Q: The target is hydrogenase maturation factor HypA, from Archaea.

Target sequence: MHEWALAKGVISTALEVAEEKGATGIEKINIKIGSLQDVERDIFEYALGEISSGTLAEGSEMNIETVTAELECRVCGEEWEFDESKEELDEEETESIHFIPDLAHSYIRCPNCSSPDFKIEKGRGVWLDSVELRSDDSGS

Starting nanobody: QVQLVESGGGLVRTGGSLRLSCAASGSTADIFFAWWYRQAPGLQREWIATISSGGGTTYASSVEGRFTGSRENEETVYLYLNNLEPEDTAVYYCEVFDLETAQSYWGQGTQVTVSS

Predicted structure:
Amino acid sequence: MHEWALAKGVISTALEVAEEKGATGIEKINIKIGSLQDVERDIFEYALGEISSGTLAEGSEMNIETVTAELECRVCGEEWEFDESKEELDEEETESIHFIPDLAHSYIRCPNCSSPDFKIEKGRGVWLDSVELRSDDSGS
Amino acid sequence: QVQLVESGGGLVRTGGSLRLSCAASGSTADIFFAWWYRQAPGLQREWIATISSGGGTTYASSVEGRFTGSRENEETVYLYLNNLEPEDTAVYYCEVFDLETAQSYWGQGTQVTVSS
């Protein structure tokens, strides 16, 4: 189940950050989810709790924020945010983009030059935004 | 069974650049997260970067601003090493998590040597 793999990736990375800084605990983990990422929120949150148990991340506050996809035109360099409601896509088109990323180029055009040639900068995936650590000055 | 191959290491001068790659083969499983590590002789292995499922990145402070991770696709990720310094000399390793086996896999490493 990909929610568990995503949660493991986030928690494992938070633990690496804590170890690099010599921290003795983690107070908060700030997580971003791309608005185009197919994630069952409740399953993902449950997995975060289970995976963090018994680690430095246990009992930390988990903040999850959805981020709007950011697009950049490869022709003119225009940058814009993808908003499914503003694009006026029907339900089938919206679902297609979430499951088959390459289909976005069939429905979306640069607002400045109308080119279908753009890249998605932030719109899929789950990543660690930041970690707030319980400081113990390198533990020496 | 997942096999990982790191490549792209070599000898470069201070200030030089390299692109390391980590490619999964022998499996149809997606790379959800990839972790880059390095280990210089006589030192502990050091985590340096994470590349997430969507291409999001997190860096250790020692390399932030000089190294850039990216995702090519579900089977390949890169680590761009820029403005290299002699202290960057190490064997660089990639670790991925395979969903099917619920296990992590490591490559054999690729040597990066930075001359003064």

A: All structures and binding outcomes here are computed, not measured.

Q: With each chain numbered sequentially, what does the nanobody swap Thr50Ser do in CDR2?

A: It ranks worse, so the parent stays. Thr50 hydrogen-bonds to the target's helical Thr13 and rests against it. Serine keeps the hydroxyl but lacks the methyl, which may supply useful packing, though the mutant cannot be placed reliably enough to tell.

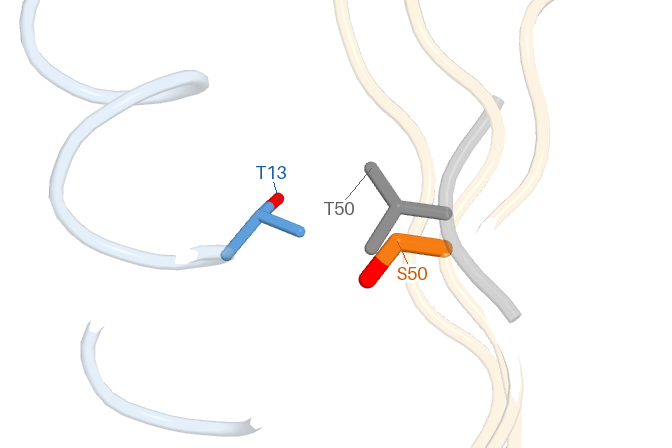
Thr50Ser beside target Thr13, with the old side chain gray, the new one orange and target residues blue. The close-ups each come from a single predicted structure, whose polar contacts are dashed; the text follows the consensus of the predictions, so the two can differ.

Q: What about Phe32Val + Ser53Thr, in CDR1 and CDR2?

A: The pair is predicted to boost binding and becomes the parent. Phe32 lies against target His2 and Ala5, whereas the smaller valine meets Leu6. Thr53 keeps serine's hydrogen bond to the target's Val126 backbone, while binder Leu99 loses target Met1. Neither swap can be credited alone.

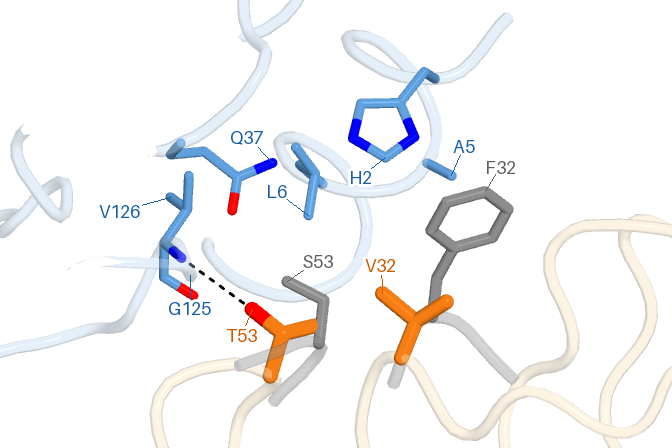
Phe32Val + Ser53Thr with target His2, Ala5, Leu6 and Val126.

Q: And Ser52Ile + Thr53Ile, both in CDR2?

A: A large predicted loss, and the pair is dropped. Ser52 sits against target Trp127, and Thr53 bonds to the Val126 backbone. The mutant's placement is uncertain, but two isoleucines remove both hydroxyls and may crowd this target strand.

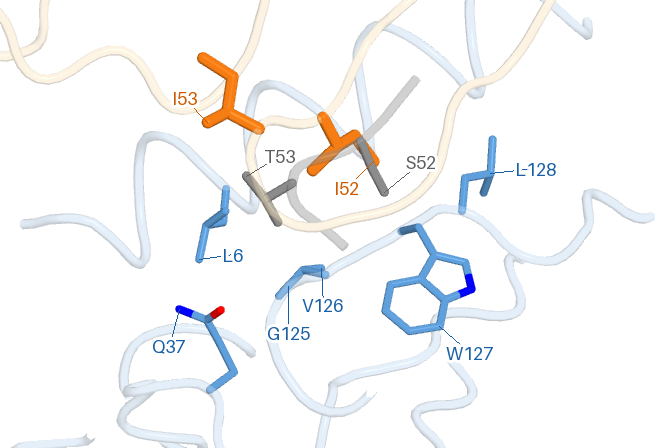
Ser52Ile + Thr53Ile near target Val126 and Trp127.

Q: How does Thr58Asn fare, further along CDR2?

A: It is predicted to bind more tightly and is carried forward. Asparagine preserves threonine's contact with target Thr13 and also reaches Leu128, hydrogen-bonding to its backbone. The longer polar side chain probably helps by bridging the target's helix and strand.

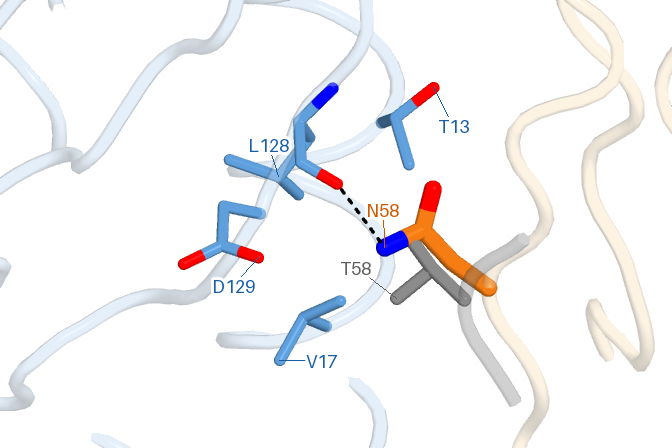
Thr58Asn with target Thr13 and Leu128.

Q: What happens with Gly56Trp in CDR2?

A: The ranking hardly moves, so glycine stays. Gly56 only grazes target Trp127. Tryptophan lies against both Trp127 and Lys122, and binder Thr53 picks up target Leu6, but these added contacts bring no evident benefit.

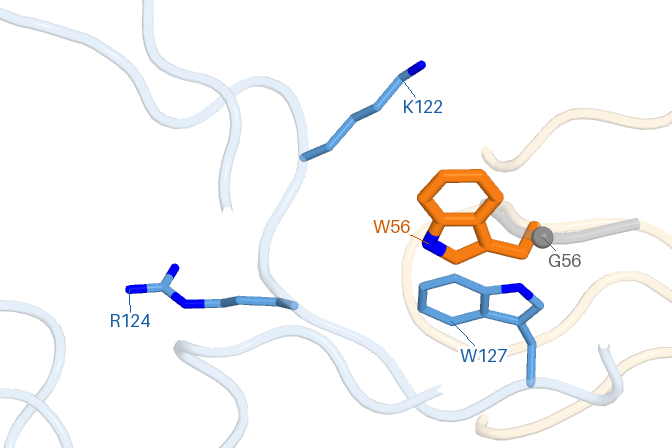
Gly56Trp near target Lys122 and Trp127.

Q: And Gly54Ala + Asn58His in the same loop?

A: This mutant ranks worse and is set aside. Gly54 skims target Glu121, Arg124 and Gly125, while alanine presses on Trp127. His58 retains asparagine's contacts with target Thr13 and Leu128, including the backbone hydrogen bond. The contacts do not reveal which swap is costly.

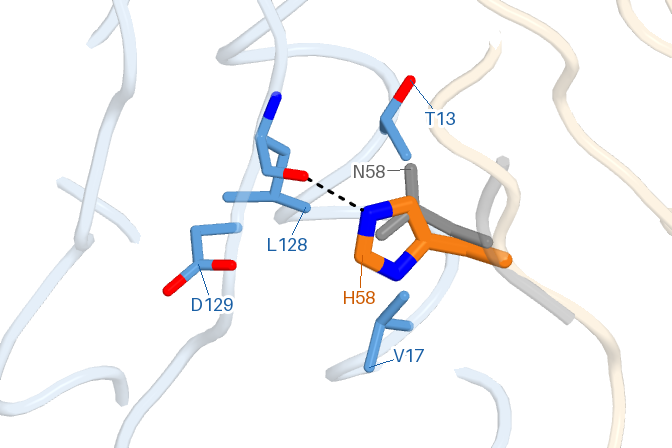
The Asn58His swap beside target Thr13 and Leu128.

Q: What does Asn58Tyr do?

A: It is predicted to diminish binding sharply, so Asn58 remains. No dependable arrangement emerges for the mutant. The ring may be too large for the spot between target Thr13 and Leu128, where asparagine makes its backbone hydrogen bond.

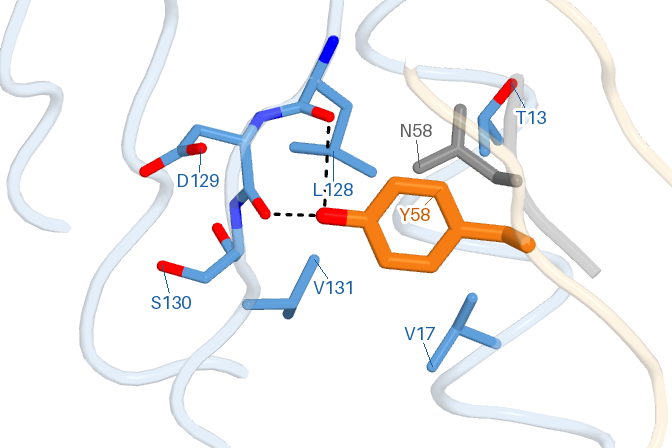
Asn58Tyr among target Thr13, Val17, Leu128 and Asp129.

Q: How about Thr53Phe in CDR2?

A: Predicted binding is about the same, and the parent stands. In this parent's model, Thr53 only brushes target Leu6, Gly125 and Val126. Phenylalanine reaches target Gln37, and its backbone bonds to that of Val126, an interaction that needs no side-chain hydroxyl.

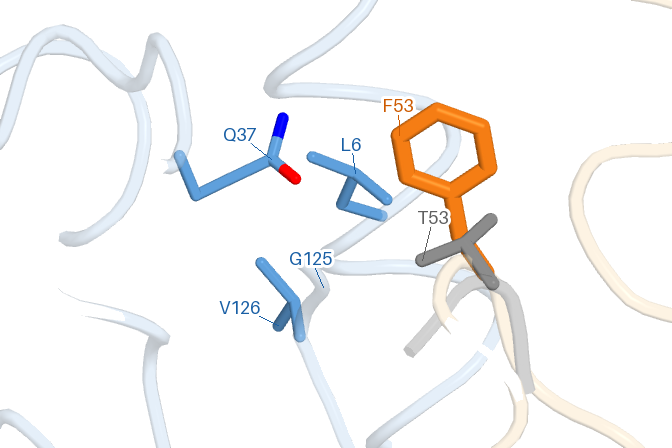
Thr53Phe with target Gln37 and Val126.

Q: What about Gly54Ala by itself?

A: It gives a predicted loss, so glycine is kept. Light contact with the target's Glu121, Arg124 and Gly125 gives way to packing against Gly125 and Trp127. The binder loop may need glycine's flexibility or small size. This swap could also account for the loss when paired with Asn58His.

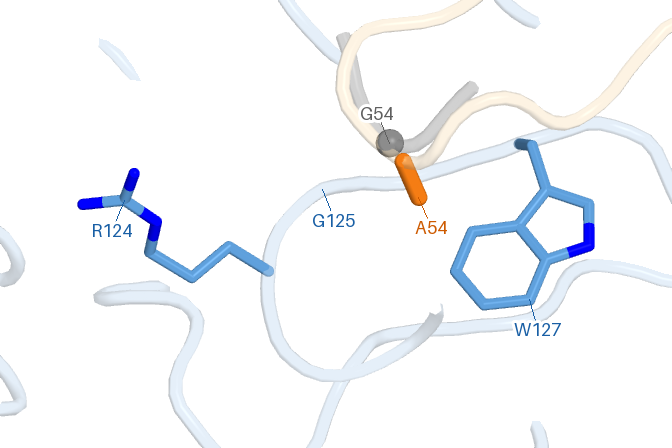
Gly54Ala beside target Arg124, Gly125 and Trp127.

Q: And Thr50Tyr, at the start of CDR2?

A: The mutant ranks far worse and is discarded. Thr50 fits against target Thr13, while tyrosine yields no trustworthy model. Since serine also loses ground, the site seems to suit threonine's size, with little room for a ring.

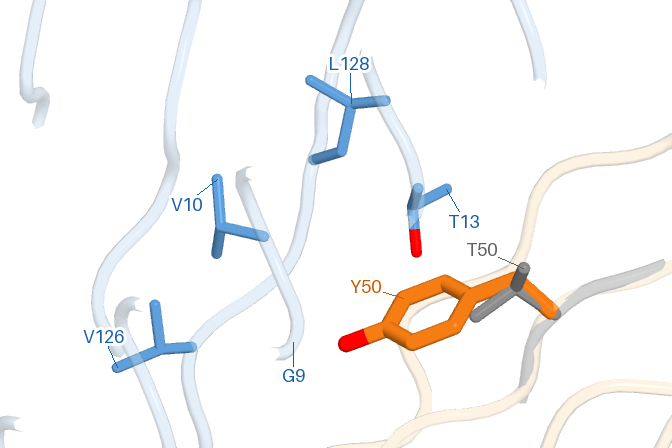
Thr50Tyr laid onto the parent's pose, near target Gly9, Val10, Thr13 and Leu128.

Q: What comes of Phe33Leu + Thr53Glu, in CDR1 and CDR2?

A: Together they are predicted to destabilize the complex greatly, and neither is kept. Phe33 covers target Leu6 and Gly9, while Thr53 lightly meets Leu6, Gly125 and Val126. The new contacts are uncertain. Losing the ring, placing a charge near nonpolar groups, or both could be responsible.

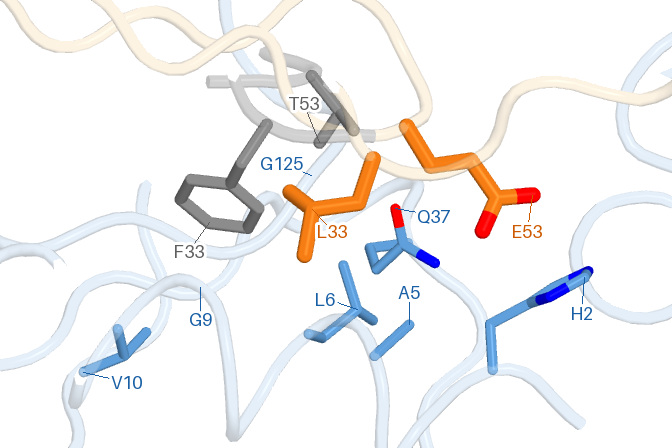
Phe33Leu + Thr53Glu near target Leu6, Gly9, Val10 and Gly125.

Q: How does Leu99Asp do in CDR3?

A: It brings a predicted gain and becomes the parent. Leucine touches only target His2. Aspartate hydrogen-bonds to His2 and the Ala5 backbone, and nestles against both residues and Trp4. A carboxylate plausibly suits the start of this helix, where backbone NH groups lack partners. Binder Val32 also gains target Ala5 and Leu6, and binder Thr53 gains Leu6.

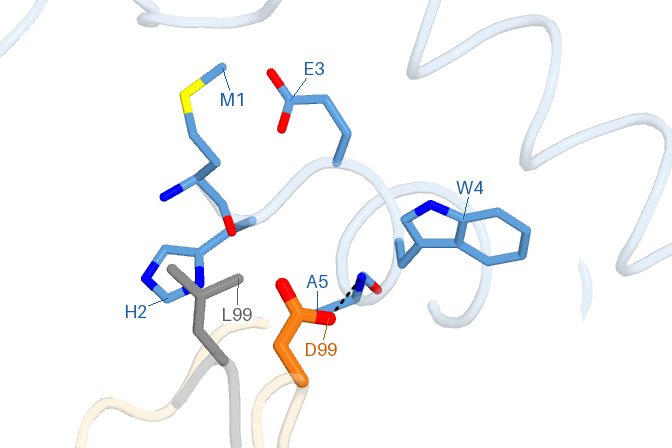
Leu99Asp with target His2, Trp4 and Ala5, the old binder laid onto the new pose.

Q: What about Phe97Val, also in CDR3?

A: It ranks level with the parent, which stays. Phenylalanine contacts target Ala5 and Lys8, but valine keeps only Ala5, and binder Asp99 loses its packing there. Binder Ala102 may compensate by meeting target Trp4 and Ala5 and bonding through its backbone to Lys8.

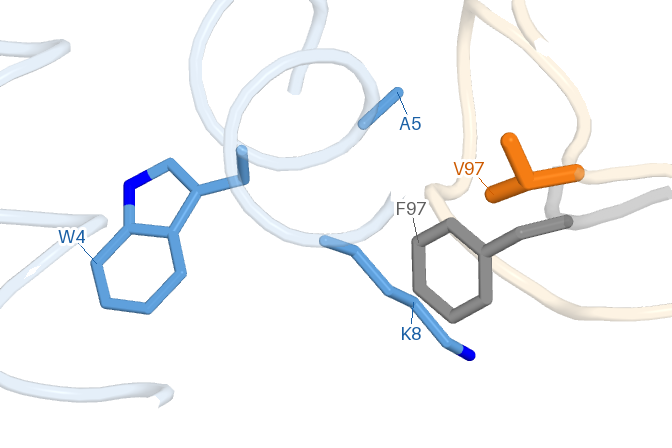
Phe97Val beside target Trp4, Ala5 and Lys8.

Q: And Phe33Ile in CDR1?

A: This mutant is predicted to bind more weakly, so Phe33 stays. The ring spans target Leu6, Gly9 and Val10, whereas isoleucine misses Val10. Binder Tyr37 also loses its hydrogen bond to target Glu16. A flat ring probably covers the helix around Gly9 better than a branched chain.

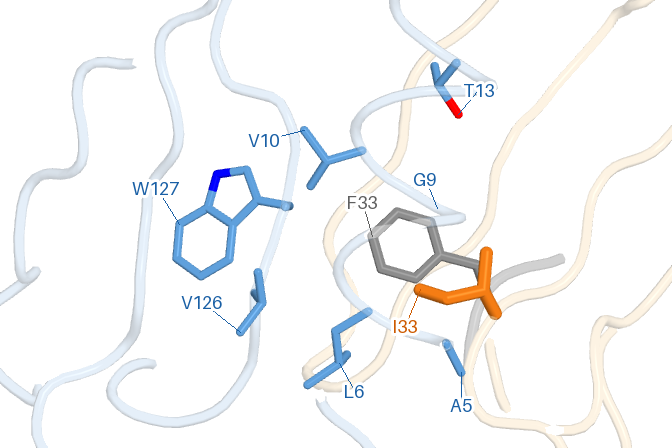
Phe33Ile with target Leu6, Gly9 and Val10.

Q: What does Thr53His do in CDR2?

A: There is no appreciable predicted change, and threonine is retained. Histidine keeps the contact with target Leu6 but gives up the hydrogen bond to the Val126 backbone, suggesting that this bond is dispensable.

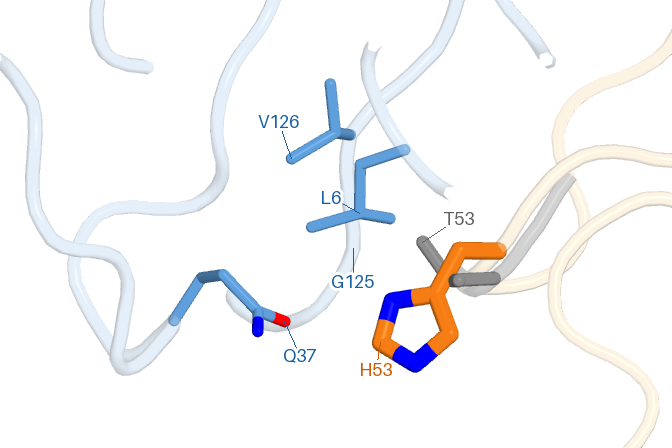
Thr53His near target Leu6 and Val126.

Q: Which design ranks best overall?

A: The one carrying Phe32Val + Ser53Thr + Thr58Asn + Leu99Asp, which ranks far better than the start and has a confidently modelled interface.

Its sequence: QVQLVESGGGLVRTGGSLRLSCAASGSTADIVFAWWYRQAPGLQREWIATISTGGGTNYASSVEGRFTGSRENEETVYLYLNNLEPEDTAVYYCEVFDDETAQSYWGQGTQVTVSS

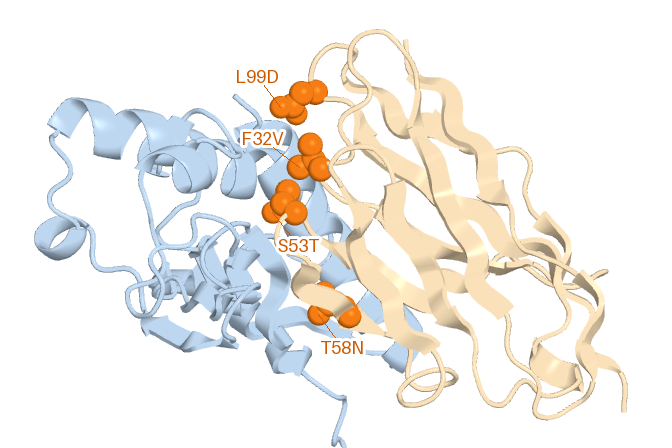
The whole final complex, with the target pale blue, the binder pale orange and side chains that differ from the start as orange spheres.

Q: What does this target want from a binder?

A: The predictions favor aromatic cover along the target helix from Leu6 to Glu20, supplied by binder Phe33, Trp35, Tyr37 and Trp47, with Val32 near its start. Binder Trp35 and Thr50 hydrogen-bond to target Thr13, binder Tyr37 to Glu16, and binder Ser61 to Glu20. They also favor compact polar side chains that reach the target's backbone: Asn58 at Leu128, and Asp99 at Ala5.

Binder positions 53 and 56 tolerate rings, and 97 tolerates valine, without predicted gain. The predictions argue against tyrosine at 50 or 58, serine at 50, isoleucine at 33 and even a methyl added to Gly54, as well as the pairs Ser52Ile + Thr53Ile and Phe33Leu + Thr53Glu.